The binder covers a largely helical surface of the carbon monoxide dehydrogenase E protein from Actinomycetes, where nonpolar side chains lie beside charged ones and exposed backbone. The structures and binding effects described here all come from computation, not measurement.

Target sequence: MLRRRRPARPELVLLCDVSGSVSGFSDFTMLLVQALHDQFSKVRMFAFVNRIDEVTRLLVHGAADPEGLGARIRAEATLTGWHGSSDYGVALGEFAERYGDAVGPRTTVFVLGDARTNMSDPNLPAVRHLTERARRVYWLNPEARSHWGTGDSAALAYAELAEMHECRNARQLGDIVGRLLPI

Starting binder, 65 residues: MSDEFFDELSDDELVELLRALGMTDEELARRERIPDRARRELYKMIAKELAEDSPAFIEWVRARR

Folding the sequences together gives this model.
Amino acid sequence: MLRRRRPARPELVLLCDVSGSVSGFSDFTMLLVQALHDQFSKVRMFAFVNRIDEVTRLLVHGAADPEGLGARIRAEATLTGWHGSSDYGVALGEFAERYGDAVGPRTTVFVLGDARTNMSDPNLPAVRHLTERARRVYWLNPEARSHWGTGDSAALAYAELAEMHECRNARQLGDIVGRLLPI
Amino acid sequence: MSDEFFDELSDDELVELLRALGMTDEELARRERIPDRARRELYKMIAKELAEDSPAFIEWVRARR
């Protein structure tokens, strides 16, 4: 009997850019959590613009009121000073420094955001570090694939390190989630 | 179309609608592993997105009458 026990369920980390798409963010975040909830033993959620902070508590209420999640994120952004332009490099660097214990060899990470850096350093070393520590790193990008790498988009550079998926609508989200299951 | 319309469809009717709106059997099969309640919510969101300005949706509704 070589297989008596299943491996422990992996852990889920959500890294959410809240700078640009709050209403669409709430729909996709809640659907993703609902679809994957039973596949993970632990779920943690972090939100960022340039600074990053843990907002796992928002998932509890968001499941009961998906439309309210966007409003709670906007309220959190106002109170905590999440404002200005996105800075993925600073946010991902700060995540590695302050929340390094959130990510290990059984952690699946989803980065939710368009990868637009507003001409700031994308900090590819921080993303590489994340991919080396995590079991998997997926990046769900709400922009059409034809826009990746245009203007201030670092999407093509991030896609070299993390598996990036276009995720503009529910059909695409469903296809992505369906392929990730089972664990 | 309102969320109420899609909420009233049975699971079988919702899948039939998705096929009529262009989802393939291969796409539907890939989503079968999603837990039932989450899959139903996802299917309603997809149907709502595909139904917008869709002649196929109008025809499906009329035939269902």

At the start, the binder's fourth helix lies across target Leu31, Ala35, Ala170 and Gly174. Its third helix forms salt bridges with target Arg171 and Asp175, and the loop between these helices meets target Val177, Gly178 and Leu181. Every swap is in the binder, and each variant is built on and compared with the baseline, the best design so far.

## Variant 1: Leu42Ile and Ile46Trp

Both positions are in the fourth helix. Leu42 packs against target Leu31, Ala170 and Gly174, and Ile46 against target Ala170 and Arg171. The pair is predicted to destabilize the complex greatly. No reliable pose emerges, so new contacts cannot be described. Tryptophan may be too bulky for this close fit, though either swap could be responsible.

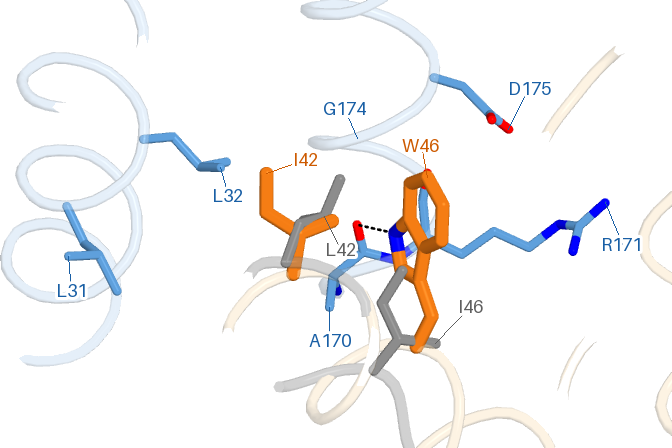
Ile46Trp and Leu42Ile near target Leu31, Ala170, Arg171 and Gly174, with old side chains gray, new ones orange and target residues blue. Only one of the repeated predictions is pictured each time, with dashes for its possible hydrogen bonds; the text follows the consensus of the predictions, so the two can differ.

## Variant 2: Arg30Lys, Glu41Arg and Leu42Ile

Arg30, in the third helix, forms the salt bridge with target Asp175. Glu41 only grazes target Leu31, beside the packed Leu42. Destabilization is the predicted result. Lys30 makes no salt bridge, Arg41 rests on target Leu31 and Pro66, and Ile42 keeps only target Gly174. Isoleucine branches closer to the backbone than leucine, which may spoil the fit.

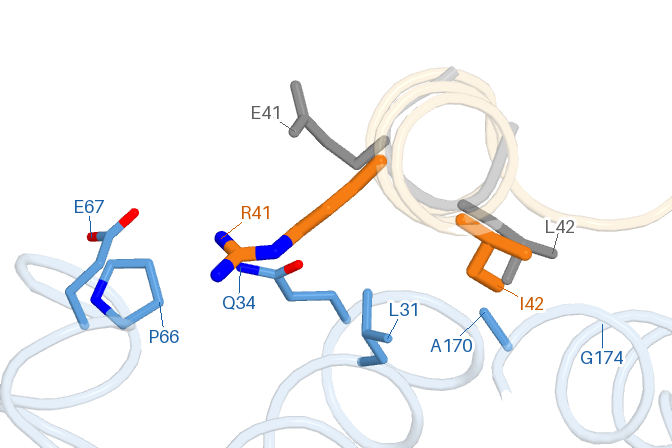
Leu42Ile and Glu41Arg with target Leu31, Pro66, Ala170 and Gly174.

## Variant 3: Arg30Trp and Ala38Pro

Arg30 pairs with target Asp175, while Ala38, in the fourth helix, sits against target Ala35. These swaps are predicted to destabilize the complex severely. Trp30 leans on target Arg179 instead, and Pro38 touches target Gln34 and Ala35. Proline lacks a backbone NH and could strain the helix, but its effect cannot be separated from tryptophan's.

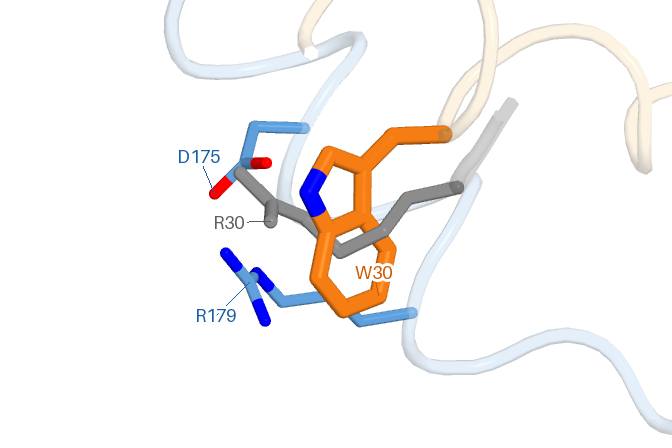
Arg30Trp with target Asp175 and Arg179.

## Variant 4: Leu42Phe and Glu49Pro

Leu42 lies amid target Leu31, Ala170 and Gly174. Further along the helix, Glu49 packs against target Asn169 and Ala170 and hydrogen-bonds to the latter's backbone. The prediction is a large destabilization. Phe42 trades target Ala170 for Ala35 and Leu173, and binder Ile34 gains target Gly174, but Pro49 has no lasting contact. The added packing probably cannot offset a lost hydrogen bond and a proline in the helix.

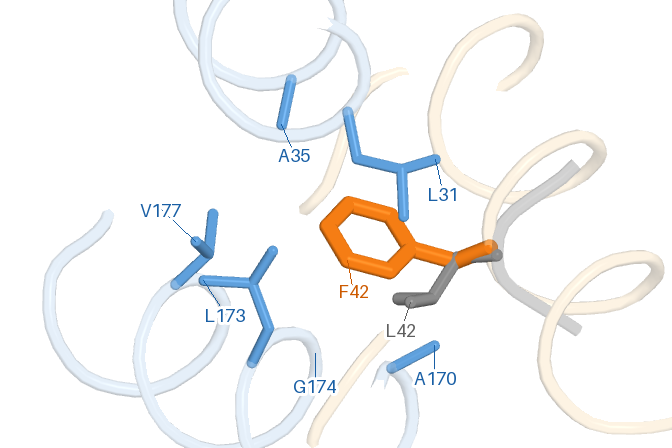
Leu42Phe with target Leu31, Ala35, Leu173 and Gly174.

## Variant 5: Arg33Ile, Ile46Asp and Glu49Leu

From the loop, Arg33 hydrogen-bonds to the backbone of target Gly178 and Leu181. Ile46 and Glu49 both touch target Ala170. Together the swaps are predicted to destabilize the complex sharply, and the binder's placement becomes uncertain. Two polar side chains turn nonpolar while a packing residue turns charged, so several mismatches are plausible.

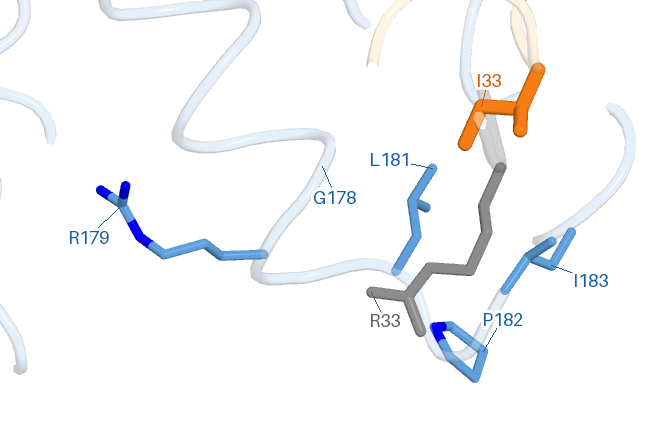
Arg33Ile with target Gly178, Leu181 and Ile183.

## Variant 6: Arg30Met, Ala38Lys and Glu49Asp

The original residues contact target Asp175, Ala35 and Ala170, respectively. Heavy destabilization is predicted, with no trustworthy pose to inspect. Lysine may crowd a spot that suits alanine, and aspartate, a carbon shorter than glutamate, may fall short of the target backbone.

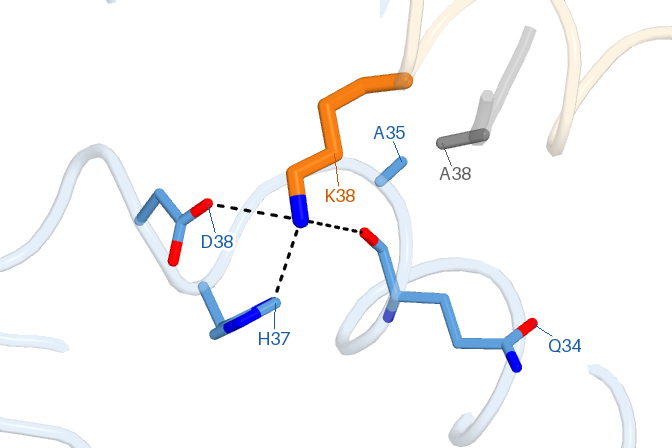
Ala38Lys with target Gln34, Ala35, His37 and Asp38.

## Variant 7: Glu41Arg and Glu49Ser

Glu41 brushes target Leu31, and Glu49 bonds to the backbone of target Ala170. This combination is predicted to destabilize the complex. Arg41 forms a salt bridge with target Asp27 and packs against target Leu31 and Pro66, and binder Met45 also reaches that aspartate. Ser49, however, holds no steady contact. An exposed salt bridge competes with water and may be worth less than what Glu49 supplied.

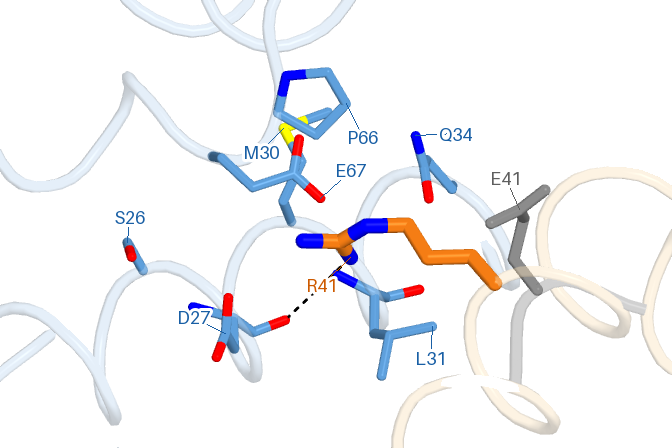
Glu41Arg with target Asp27, Leu31 and Pro66.

## Variant 8: Arg30Trp, Ile34Met and Pro35Leu

Arg30 pairs with target Asp175. In the loop, Ile34 packs against target Val177, Gly178 and Leu181, while Pro35 skims target Ala35 and Leu181. The complex is predicted to be strongly destabilized, and no dependable pose is found. Isoleucine and proline both restrict backbone motion, so replacing them may loosen the loop, although tryptophan could also contribute.

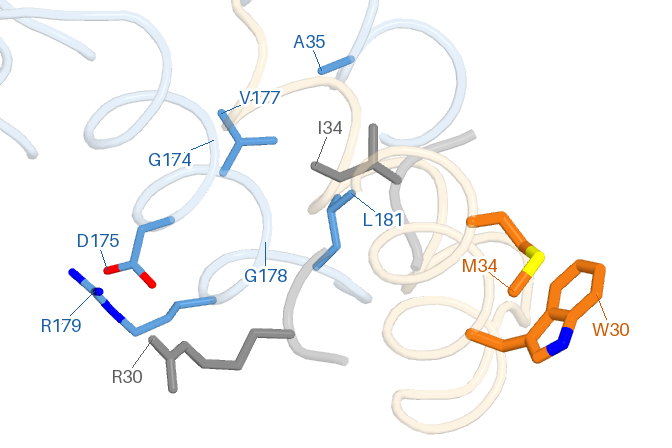
Ile34Met and Arg30Trp, overlaid on the baseline's pose, with target Asp175, Val177, Gly178 and Leu181.

## Variant 9: Arg30Asp, Ile46His and Glu49Met

Arg30 faces target Asp175, Ile46 rests on target Ala170 and Arg171, and Glu49 bonds to the target backbone nearby. The swaps are predicted to destabilize the complex substantially, leaving its arrangement unresolved. Asp30 would put like charges together, His46 would bring a polar ring to a packing site, and Met49 lacks a carboxylate. Any of these could matter.

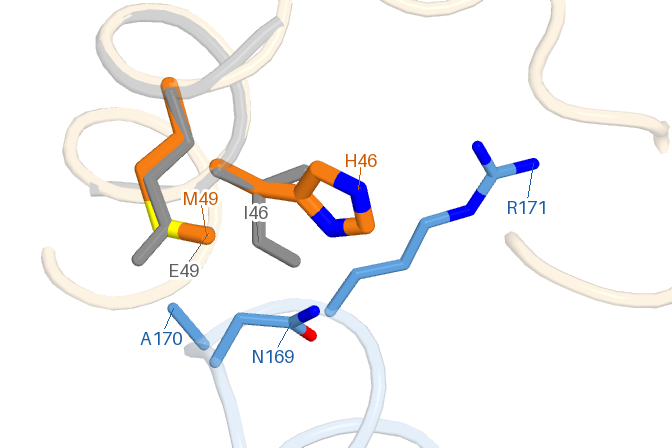
Glu49Met and Ile46His, overlaid on the baseline's pose, with target Asn169, Ala170 and Arg171.

## Variant 10: Met45Gln and Leu50Glu

In the fourth helix, Met45 packs against target Leu31 and Ala170, and Leu50 hardly reaches target Arg171. The pair is predicted to stabilize the complex, and both swaps enter the baseline. Gln45 keeps methionine's partners, while Glu50 forms a salt bridge with target Arg171, which binder Met23 now also packs against. Binder Leu42 loses target Leu31, and Glu49 loses target Asn169. An acid beside the arginine is a plausible source of the gain, though Gln45 may share the credit.

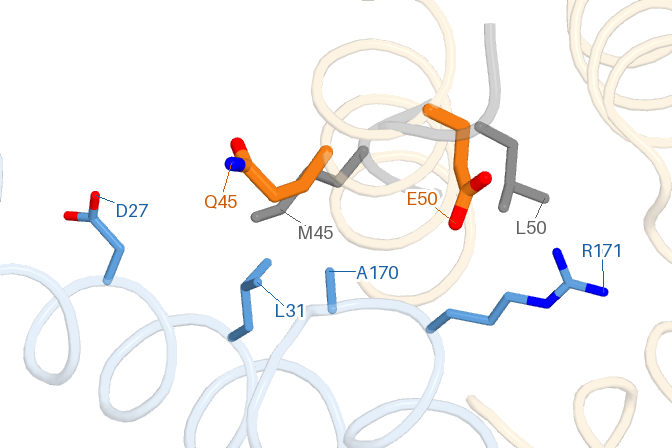
Met45Gln and Leu50Glu with target Leu31, Ala170 and Arg171.

## Variant 11: Glu27Met and Arg37Ile

Glu27, in the third helix, forms a salt bridge with target Arg171, and Arg37, in the fourth, grazes target Ala63. Here the prediction is destabilization. Met27 merely packs against the arginine, and Ile37 has no persistent partner. Binder Gly22 loses its backbone hydrogen bond to target Arg171, and Met23 its packing there. Glu27's charge probably helps hold that arginine where its neighbors can engage it.

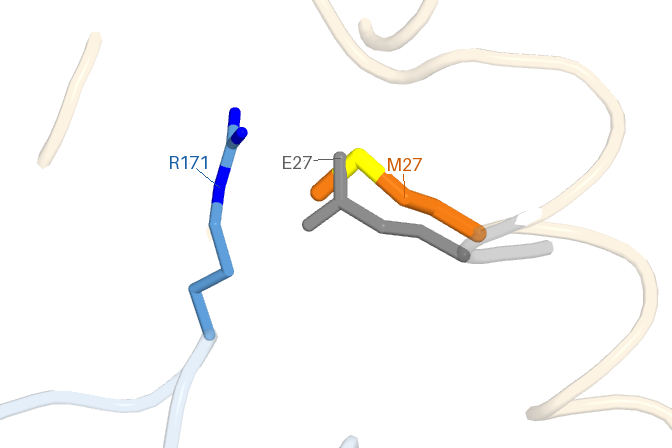
Glu27Met with target Arg171.

## Variant 12: Phe5Trp, Arg30Asn and Glu41Ile

Phe5, in the first helix, has no steady target contact. Arg30 pairs with target Asp175 and packs against Arg179, while Glu41 brushes target Leu31 and Gln34. The three swaps are predicted to stabilize the complex, and all are carried forward.

The binder shifts, with Ile41 settling on target Phe28 and Leu32 and Pro35 on target Leu36 and Gln39. Binder Arg33 bonds to the backbone of target Gly178 but gives up packing with Leu181 and Pro182, and Ile34 leaves target Ala35. Asn30 only skims target Gly178, and Trp5 stays off the interface. Covering nonpolar surface with isoleucine is the likeliest benefit, though no variant isolates it. The Arg30 salt bridge appears dispensable in this setting.

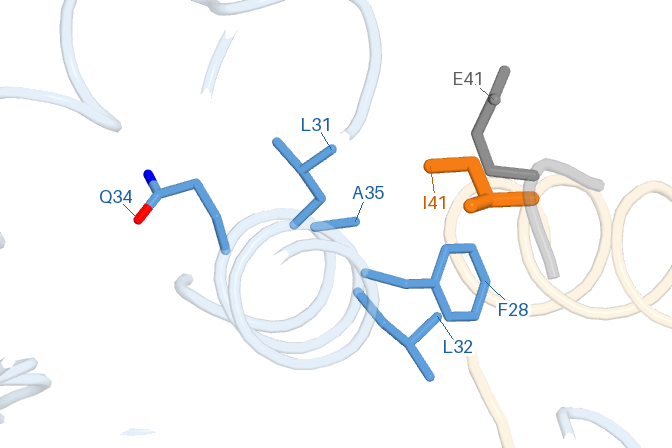
Glu41Ile with target Phe28, Leu31 and Leu32.

## Variant 13: Leu21Glu and Met23Leu

Leu21, in the second helix, lightly touches target Arg171, and Met23 packs against it from the following loop. These swaps are predicted to destabilize the complex. Both positions keep much the same contacts, and binder Glu50 regains its salt bridge to that arginine, which had lapsed in the current baseline. The contacts do not explain the result.

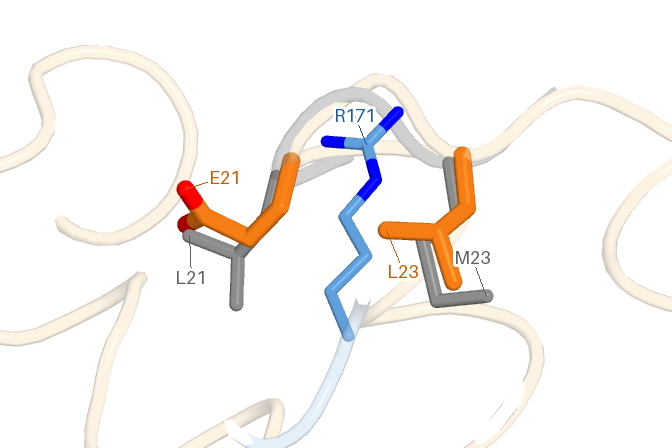
Met23Leu and Leu21Glu with target Arg171.

## Variant 14: Met23Leu, Glu52Val and Asp53Gly

Met23 lies against target Arg171, while loop residues Glu52 and Asp53 have no lasting target contacts. Predicted stability is essentially unchanged, so the baseline stays. Leu23 preserves the packing, and Val52 and Gly53 remain off the interface. Binder Glu50 pairs with target Arg171 and Arg33 packs against target Gly178, without evident benefit. Leucine seems an adequate substitute, which points toward Leu21Glu as the previous variant's liability.

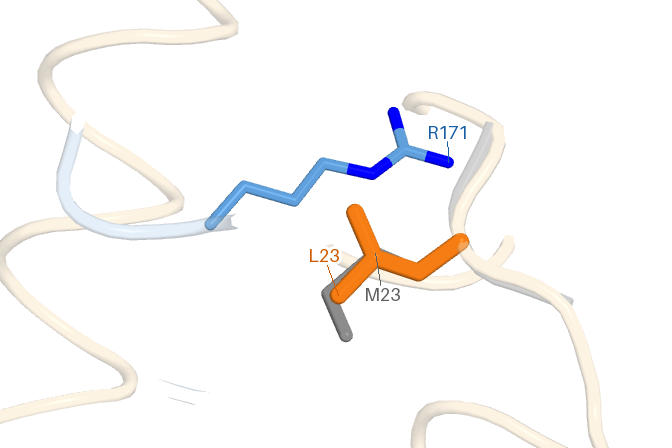
Met23Leu with target Arg171.

## Variant 15: Leu14Tyr, Met23Leu and Ile34Leu

Leu14, in the second helix, makes no steady target contact. Met23 touches target Arg171, and Ile34 packs against target Val177 and Gly178. A large destabilization is predicted. Leu23 keeps its partner and Tyr14 has none, but Leu34 retains only target Val177. Binder Arg31 loses packing with target Asp175 and Ile41 with target Leu32, while Leu42 gains target Phe28. Isoleucine's shape may matter for seating the loop, although tyrosine could instead disturb the binder's fold.

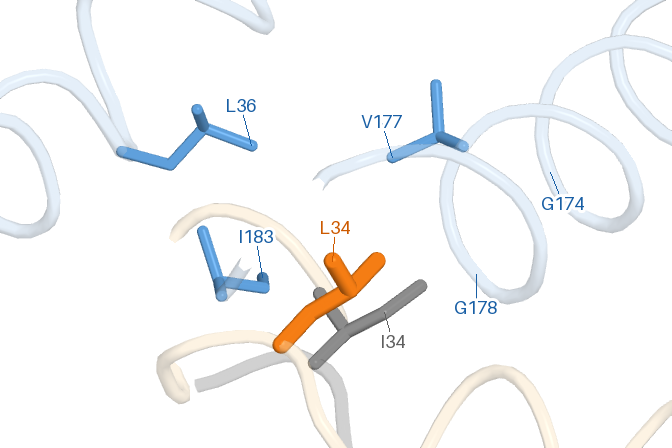
Ile34Leu with target Leu36, Val177 and Gly178.

## Variant 16: Glu8Ser and Met23Leu

Glu8 is in the first helix, without a steady target partner, and Met23 rests on target Arg171. The pair is predicted to leave stability about the same and is not kept. Ser8 stays off the interface, Leu23 packs as methionine does, and the Glu50 salt bridge reappears. That bridge again brings no clear gain, which cautions against crediting it alone in variant 10.

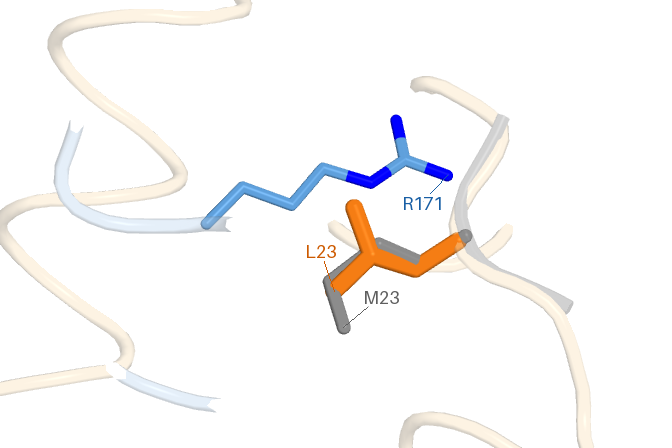
Met23Leu beside target Arg171.

## Variant 17: Met23Phe and Ala38Gly

Met23 contacts target Arg171, and Ala38 fits against target Ala35 and Leu36. The complex is predicted to be destabilized. Phe23 still packs against the arginine, but Gly38 makes only faint contact and the binder shifts. Asn30 gains hydrogen bonding to target Asp175 and packing with Gly178, while Pro35 loses target Leu36 and Ile41 loses target Phe28 and Leu32. Removing alanine's methyl group may unseat the helix from this nonpolar patch, though phenylalanine could contribute.

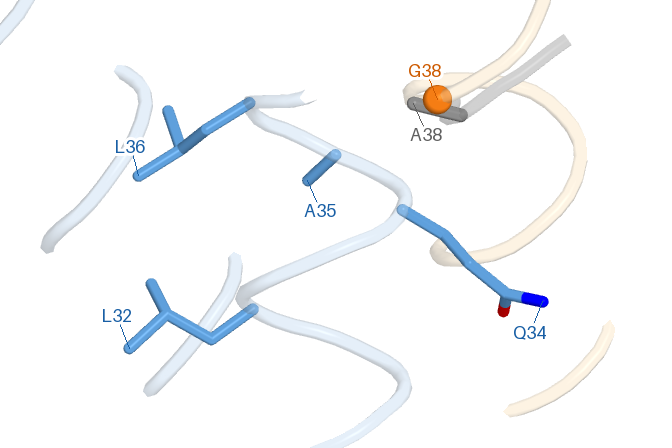
Ala38Gly with target Leu32, Ala35 and Leu36.

## What this target wants from a binder

The best design overall is variant 12, carrying Phe5Trp, Arg30Asn, Glu41Ile, Met45Gln and Leu50Glu. It is predicted to stabilize the complex greatly relative to the start, and its modelled interface is confident.

Final binder: MSDEWFDELSDDELVELLRALGMTDEELANRERIPDRARRILYKQIAKEEAEDSPAFIEWVRARR

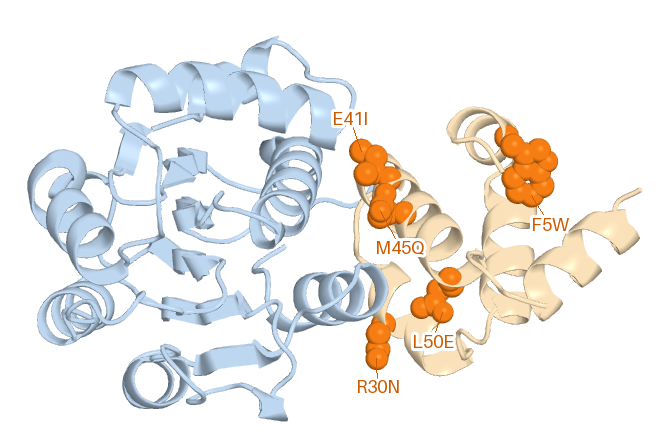
The whole final complex, with the target pale blue, the binder pale orange and side chains that differ from the start as orange spheres.

The predictions favor a closely fitted, mostly nonpolar face on the binder's fourth helix. Small Ala38 meets target Ala35 and Leu36, Ile41 covers target Phe28 and Leu32, Leu42 spans target Leu32, Ala170 and Gly174, and Ile46 rests on target Ala170 and Arg171. Neutral Gln45 fits against target Phe28 and Ala170. The preceding loop adds Ile34 against target Val177 and Gly178, and Pro35 against target Leu36 and Gln39.

Around this face, they favor polar groups with the right reach. Target Arg171 takes a salt bridge from binder Glu27, a hydrogen bond with the Gly22 backbone, and packing from methionine or leucine at position 23. The target's exposed backbone is met by binder Arg31 at Arg171, Arg33 at Gly178, Leu181 and Ile183, and Glu49 at Ala170. Salt bridges from binder positions 30 and 50 appear optional.

The predictions argue against proline in the fourth helix, removing the charge of Glu27, and replacing Ile34, Ala38, Leu42, Ile46 or Glu49, even with a close relative where one was tried. Because swaps always came in groups, these preferences are inferences, best supported where several different replacements point the same way.